# A minibinder on the surface of RecR

The surface we are looking at is a patch of helices and neighbouring loops, where hydrophobic side chains sit among charged ones. It belongs to the bacterial recombination protein RecR, and our binder is a helical protein of 77 residues.

Here is the target: MAYPKALEELVEAFERFPGIGRRTAERLAFHVLRNADGGRLAEAIGRARGETLFCSVCGNLSEGDPCAICSDEGRDRSQLLVVEEPRAVEAVERSGAHGGLYHVLMGSLQPAEGSDSEHLNLGRLVERLREGAVREVILGTDPDAEGEATAMLVLEAVERAGLPVRVTRLARGLPAGSALEYLHRGVLEDALEGRTAVRTRRPDDGS

And here is the starting binder: MNRLLFTAIVLFKLAGRLNPDDPLYKELRAALQEIAESGEMTPEHEAVLKRYRDAVLDGPYGDEAREAVEEEESAEQ

Predicted starting complex, target first:
């Protein structure tokens, strides 16, 4: 015997999520039916979809377009920090460490119709750089193989376009307050590779 | 950028979505990490990249892989 139609549709909707199988989808659907949280979830989904957009300039999540960062005339428009996802913008903004602009590679404004791929929007980055205000692209991808691969593609796109833009990347070192036994392998390797002399004294330097 | 390295990177990003547990994917992942860290590609790295490229292009996702490489080449214009 099949579930009621509306319930079956809800189960199928949850099942479309990556990593969600039929049994988990059923548990989610029953939770939504049995709990007041179901009504709040429906409202939150509606509001998020209706009030959230991707900035047409930088791809960050926003309620307005251009976003508040892109619209801020106090920002240094010559420095562009390239990140993969909007949560990286949030993290850097919370620190107050970056006074320039951002470009969010996976902040797709609208996937091409018929495409669901996690395609990096490098074409928009290159177009933005051709406008001529940006003098430095700072690669802010994660310090792992996936992030380095993304950074290589960005660098290739900038170099192939022949743009007079300096490309840098964030320095890699130990986070403040870190203990070595808790560091991600790539962070530790980068920190060791990038070690610098604190003080150097030649043996028997008799002048 | 070296065309082999560019192709391998595009395929690496594609394969991470499709089969992240493949031992060959993990071997490529390590090689790309080493290349990024050193700024140089050794003959050992080239061998890994070629092996991976051929495996993906000759595998069940070969047509999708070719399209992804072509799309990324076009997007850089």
């Amino acid at each position: 015997m099949a579930y009621p139609k509306a319930l079956e549709e809800l189960v199928e909707a949850f099942e479309r999520f990556p990593g969600i199988g039929r049994r988990t989808a059923e548990r989610l659907a029953f939770h939504v039916l049995r709990n007041a949280d179901g009504g709040r979830l429906a409202e939150a989904i509606g509001r998020a979809r209706g009030e959230t957009l991707f900035c047409s300039v930088c791809g960050n999540l926003s309620e307005g377009d251009p976003c508040a960062i892109c619209s801020d005339e106090g920002r240094d428009r010559s420095q562009l920090l390239v990140v993969e996802e909007p949560r990286a913008v949030e993290a850097v903004e919370r620190s107050g460490a970056h006074g320039g602009l951002y470009h969010v590679l996976m902040g797709s404004l609208q996937p091409a119709e018929g495409s669901d791929s996690e395609h990096l929007n490098l074409g928009r980055l290159v177009e933005r750089l051709r406008e001529g205000a940006v003098r430095e692209v700072i690669l802010g991808t994660d310090p792992d193989a996936e992030g380095e691969a993304t950074a290589m593609l960005v660098l290739e796109a900038v170099e192939r376009a022949g743009l007079p833009v300096r490309v840098t990347r964030l320095a890699r070192g130990l986070p403040a307050g870190s203990a070595l036994e808790y560091l991600h392998r790539g962070v530790l390797e980068d920190a060791l590779e990038g070690r610098t002399a604190v003080r150097t004294r030649r043996p028997d330097d008799g002048s | 950028m070296n065309r082999l390295l560019f192709t391998a990177i595009v395929l690496f990003k594609l394969a991470g979505r499709l089969n992240p547990d493949d031992p060959l994917y993990k071997e490529l992942r390590a090689a790309l990490q080493e290349i990024a860290e050193s700024g140089e590609m050794t003959p050992e790295h080239e061998a890994v990249l070629k092996r991976y490229r051929d495996a993906v292009l000759d595998g069940p996702y070969g047509d999708e892989a070719r399209e992804a490489v072509e799309e990324e080449e076009s997007a850089e214009q």

Every structure and binding change you will see is a computer prediction, and none is an observation. Each design makes one or two swaps in the baseline, the best binder so far.

## The binder's second and fourth helices

We begin with tyrosine 25 to phenylalanine and arginine 29 to aspartate, both in helix 2. The starting binder has no reliable placement on RecR, so we cannot say what either touches. The predicted change in binding is a decrease. This design also lacks a reliable placement, and we cannot tell whether the lost hydroxyl or the reversed charge matters more.

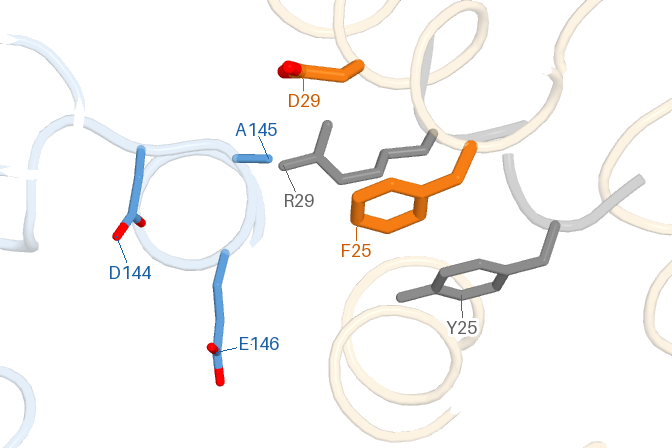
Arginine 29 to aspartate and tyrosine 25 to phenylalanine near the target's Asp144, Ala145 and Glu146, with old side chains gray, new ones orange and target residues blue. These views use one predicted model apiece and draw its polar contacts as dashes; the text counts only contacts that most of the models share.

Next come leucine 32 to alanine in helix 2 and glutamate 76 to proline in helix 4, again with no known contacts. Compared with the baseline, the pair produces looser predicted binding. The placement stays uncertain. Alanine removes hydrophobic bulk and proline can disturb a helix, so either could contribute.

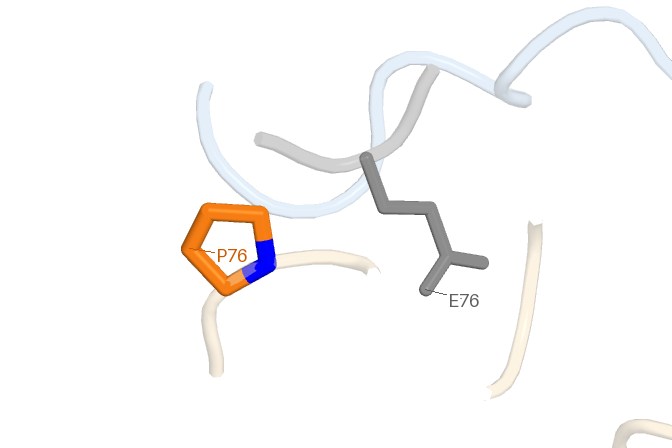
Glutamate 76 to proline, with the old binder laid onto the new pose and no target residue close enough to draw.

Now take alanine 75 to aspartate, near the end of helix 4, whose partners are also unknown. The swap is roughly neutral for predicted affinity. The binder still has no settled position, so we learn little, and the starting sequence remains the baseline.

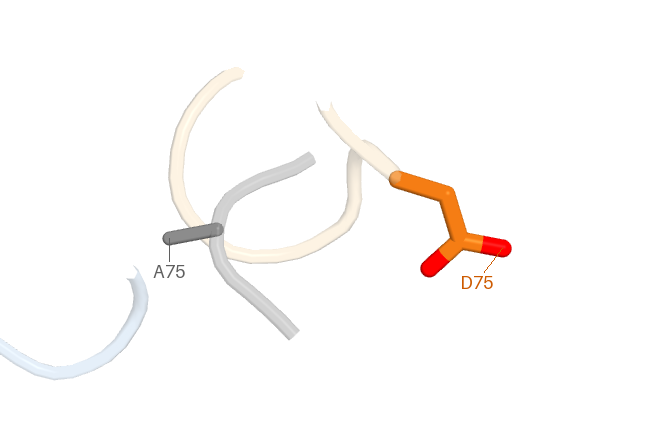
Alanine 75 to aspartate, with the old binder superimposed on the new pose and no target residue in range.

Back in helix 2, we have glutamate 37 to lysine, another residue we cannot yet place. For modelled binding, the swap is beneficial, and it becomes the baseline. The binder now has a definite position, although Lys37 makes no lasting contact. The target's Glu189 and Asp190 lie nearby, so trading a negative charge for a positive one may relieve repulsion.

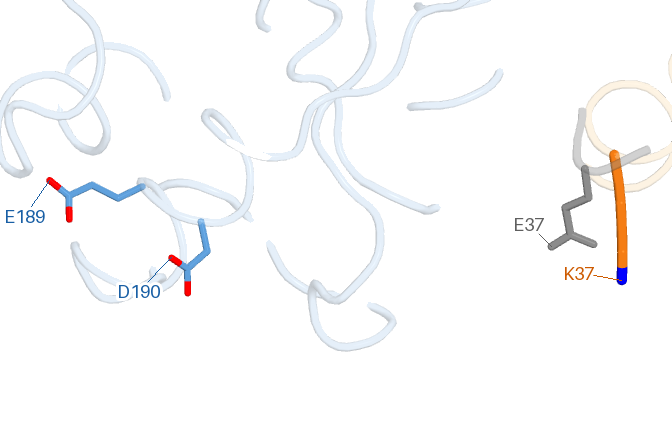
Glutamate 37 to lysine, with the target's Glu189 and Asp190.

## Around the first two helices

Consider leucine 18 to proline, in the loop after helix 1, where the leucine has no consistent partner on the target. The complex is predicted to form less readily. The placement becomes uncertain again. Contacts do not explain this, though proline may restrict the loop's shape.

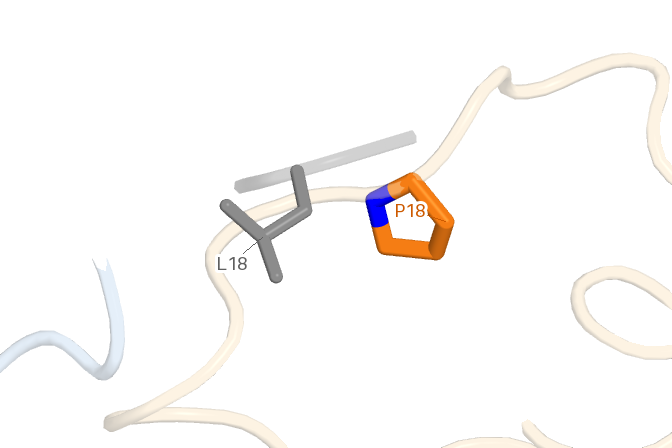
Leucine 18 to proline, laid onto the earlier pose, with no target residue near enough to show.

The next design combines phenylalanine 12 to arginine with alanine 68 to glutamine. Phe12, in helix 1, rests on the target's Ala145, Glu146 and Ala149, and Ala68, in helix 4, lies against its His119. The computed change in binding is a large decrease. No reliable pose survives. Both swaps put long polar side chains into nonpolar contacts, and either could disrupt the fit.

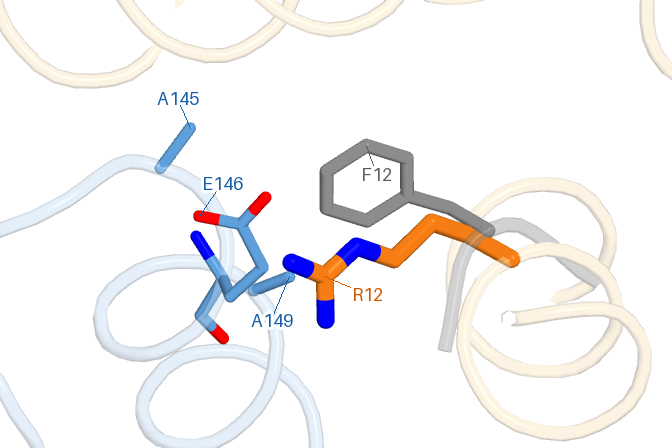
Phenylalanine 12 to arginine, laid onto the earlier pose beside the target's Ala145, Glu146 and Ala149.

In helix 2 we pair leucine 32 to aspartate with glutamine 33 to lysine. Leu32 only grazes the target's Met152, and Gln33 brushes its Asp144 and Ala145. Against the baseline, this gives much looser predicted binding. The model can no longer place the binder. A charge in place of leucine might unsettle the binder's own core, but we cannot separate that from the lysine's effect.

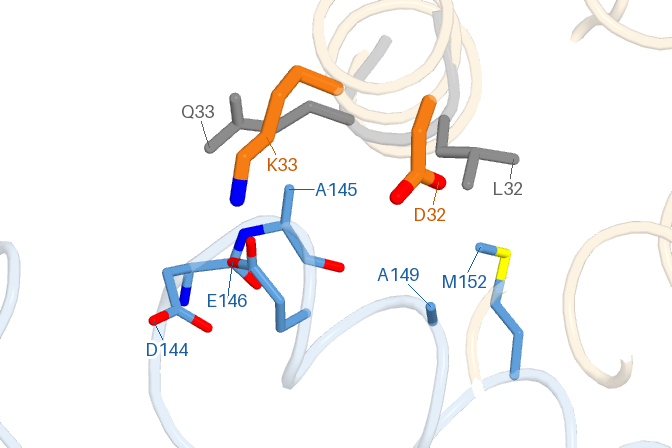
Leucine 32 to aspartate and glutamine 33 to lysine, laid onto the earlier pose with the target's Asp144, Ala145, Glu146, Ala149 and Met152.

One turn earlier is leucine 28 to alanine, at a residue with no stable target contact. The swap reduces predicted affinity. The pose is again uncertain, perhaps because the leucine helps hold the binder's helices together. Our baseline still carries only Lys37.

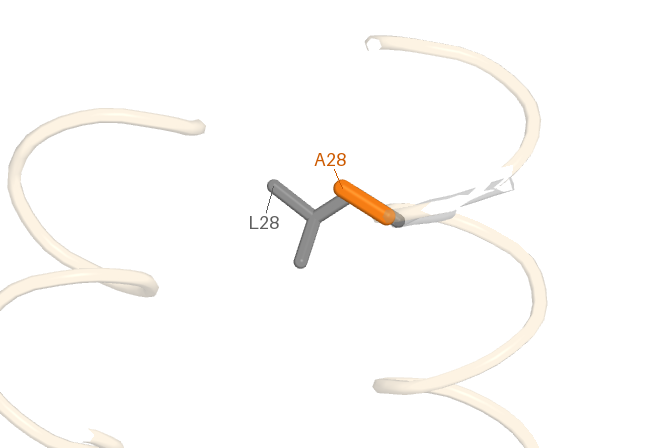
Leucine 28 to alanine, laid onto the earlier pose, with no target residue within drawing distance.

## Helix 4 and the loop after helix 1

Now look at glutamate 76 to isoleucine. The glutamate lies against the target's Ala157 and Arg160 and forms a salt bridge with that arginine, but it is also close to the target's like-charged Glu156. For predicted binding, the swap is highly beneficial, and we carry it forward.

Ile76 keeps the packing on Ala157 and Arg160 and adds the target's Leu122, while the binder's Ala36 loses contact with the target's Met152. Covering hydrophobic surface and removing a repulsion apparently outweigh the salt bridge.

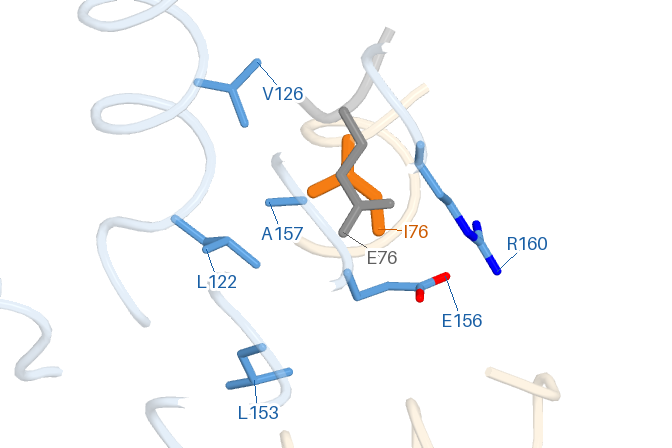
Glutamate 76 to isoleucine among the target's Leu122, Val126, Leu153, Glu156, Ala157 and Arg160.

Next, leucine 18 to proline returns, together with glutamate 72 to isoleucine. Leu18 now skims the target's Pro18, Gly19 and Leu109. Glu72 lies against the target's Leu120 and hydrogen-bonds to its backbone. The complex is expected to form more readily, and both swaps join the baseline.

Ile72 stays against Leu120, and the new proline has no regular contact. The binder's Lys13 and Glu71 gain hydrogen bonds to the target backbone at Leu105 and His119, respectively. Lys13 also leaves the target's Ala149, and Lys37 loses a salt bridge it had acquired with the target's Glu189. Isoleucine plausibly suits a leucine neighbour, but neither swap is tested alone on this baseline.

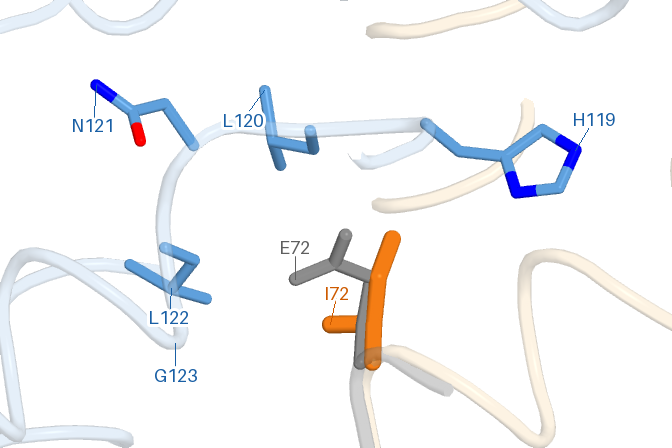
Glutamate 72 to isoleucine beside the target's loop and helix residues from His119 to Gly123.

## The patch around the target's Glu146

Take phenylalanine 12 to tyrosine, where the ring covers the target's Ala145, Glu146 and Ala149. The predicted change in binding is a decrease. Tyr12 hydrogen-bonds to Glu146 but loses Ala145, and the binder's Tyr25 gives up its own bond to Glu146. The added hydroxyl seems merely to replace an existing bond, at a cost in packing.

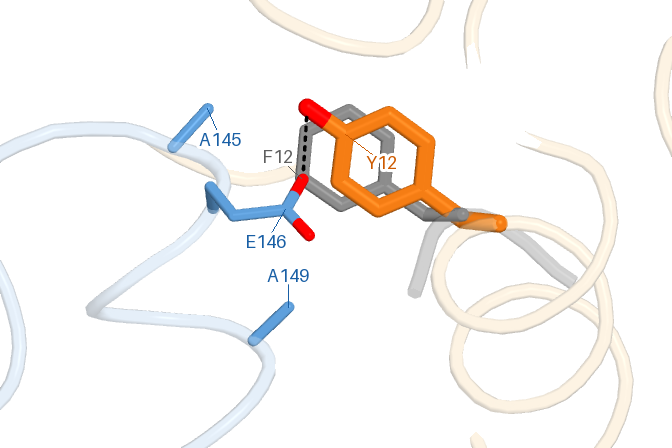
Phenylalanine 12 to tyrosine, with the target's Ala145, Glu146 and Ala149.

Next door is lysine 13 to asparagine, paired with arginine 17 to glutamate. Lys13 forms a salt bridge with the target's Glu84, hydrogen-bonds to Thr150 and the Leu105 backbone, and lies against Leu105 and Leu120. Arg17 just reaches the target's Pro18. Relative to the baseline, the pair produces far looser modelled binding.

Asn13 keeps Leu120 and Thr150 but loses Glu84 and Leu105, while Glu17 sits near the target's negative Glu146. Lost reach and new repulsion probably both count.

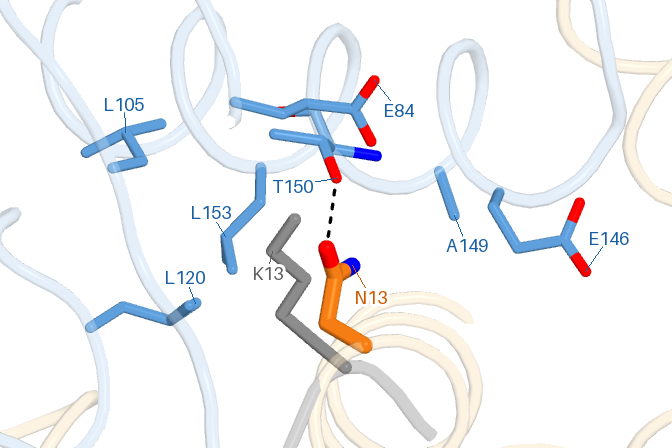
Lysine 13 to asparagine among the target's Glu84, Leu105, Leu120, Glu146 and Thr150.

Then we have phenylalanine 12 to leucine with leucine 32 to methionine. Phe12 covers its usual patch, and Leu32 grazes the target's Met152. These swaps sharply reduce predicted affinity.

The binder shifts. Leu12 holds only the target's Glu146, and Met32 takes over Ala145, Glu146 and Ala149. The binder's Met1 and Phe6 leave the target's Glu156, and Met1 also leaves Met152. Met1 and Leu5 now meet the target's Leu153, and Phe6 its His119. Either swap could drive this rearrangement.

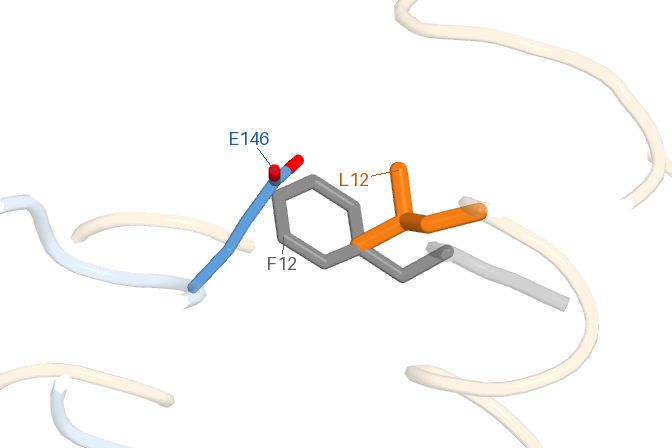
Phenylalanine 12 to leucine beside the target's Glu146, with the old binder laid onto the new pose.

Now arginine 29 to leucine. The arginine rests on the target's Ala145 and forms a salt bridge with Glu146. For computed binding, the swap is very harmful. Leu29 keeps Ala145 but cannot make the bridge. The binder's Phe12, Lys13 and Gln33 also lose contacts with the target's Ala145, Leu105 backbone and Asp144, respectively. The charge pair seems to anchor this whole region.

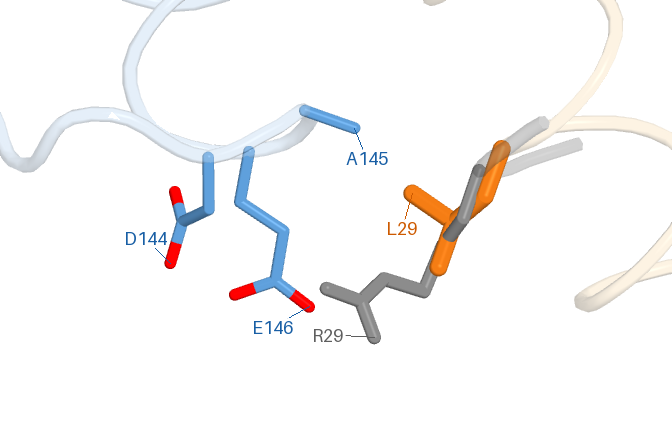
Arginine 29 to leucine, with the target's Asp144, Ala145 and Glu146.

## Between the target's helix and loops

Here we combine glutamine 33 to threonine with isoleucine 72 to leucine. Gln33 lies against the target's Asp144 and Ala145, and Ile72 against its Leu120. The complex is predicted to form less readily.

Thr33 only brushes Ala145, while Leu72 keeps Leu120. The binder's Phe6 loses the target's Glu156, and Glu73 loses a salt bridge with the target's Arg160. Threonine may be too short, or leucine may nudge helix 4.

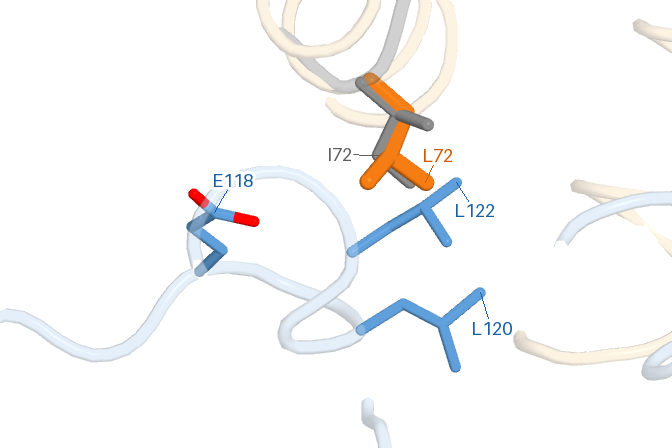
Isoleucine 72 to leucine near the target's Glu118, Leu120 and Leu122.

Consider phenylalanine 12 to lysine on its own, replacing the ring on the target's Ala145, Glu146 and Ala149. The modelled change in binding is a large decrease. The binder has no dependable pose. Even with a glutamate nearby, a flexible charged chain apparently cannot replace the ring's flat, nonpolar surface.

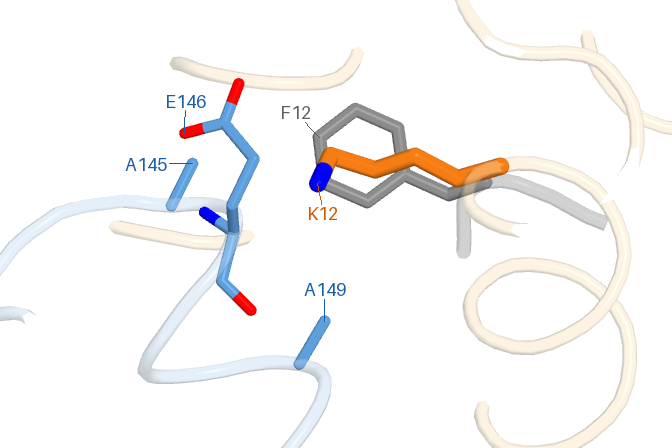
Phenylalanine 12 to lysine, laid onto the earlier pose with the target's Ala145, Glu146 and Ala149.

In helix 4 we have alanine 65 to leucine, where the alanine lightly meets the target's Leu109. Compared with the baseline, it produces looser predicted binding.

Leu65 finds no stable partner. The binder's Lys13 moves from the target's Leu105 backbone to Ala149 and the Glu146 backbone, and Leu32 settles on the target's Met152. The binder's Leu14 and Tyr61 lose the target's Gly107 and Gln110, respectively. The extra bulk may push the binder away from that loop.

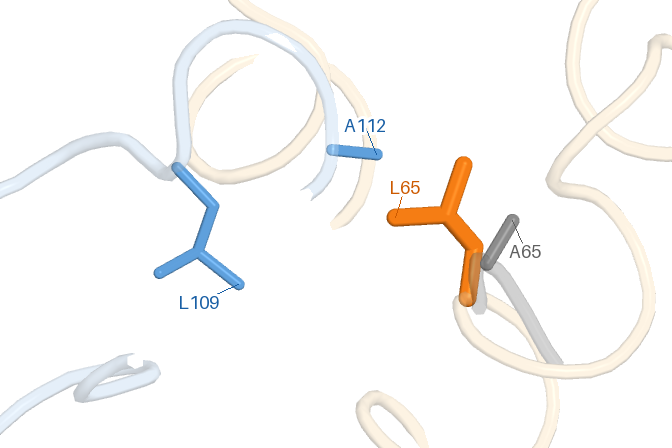
Alanine 65 to leucine near the target's Leu109 and Ala112.

## The whole interface

The best design carries Pro18, Lys37, Ile72 and Ile76. It is predicted to bind far better than the start, with a confidently modelled interface.

Its sequence is: MNRLLFTAIVLFKLAGRPNPDDPLYKELRAALQEIAKSGEMTPEHEAVLKRYRDAVLDGPYGDEAREAVEEIESAIQ

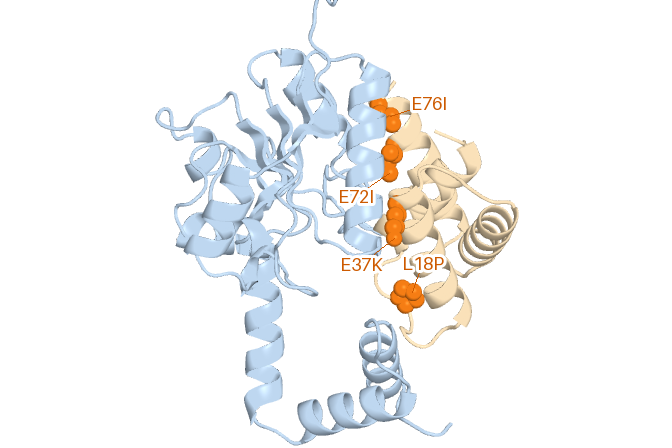
The whole final complex, with the target pale blue, the binder pale orange and side chains that differ from the start as orange spheres.

So what does RecR want? The predictions favor phenylalanine at binder position 12, over the target's Ala145 and Ala149. Around it, they favor long positive side chains: Arg29 for the target's Glu146 and, with less direct evidence, Lys13 for its Glu84. The binder's Phe6, Ile9 and Leu14 add hydrophobic packing, though no swap tests them.

On helix 4, they favor isoleucine at 76, against the target's Leu122, Val126, Ala157 and Arg160. Isoleucine at 72 also appears to suit the target's Leu120, and alanine is preferred to leucine at 65. At position 37, lysine is preferred to glutamate.

The predictions argue against adding a hydroxyl or a charge at binder position 12, removing the charge at 29, placing an acid near the target's Glu156, and trimming Leu28, which may support the fold. Each salt bridge has to be judged in its setting: the models gain by giving up the one at binder position 76, and lose heavily without the one at 29.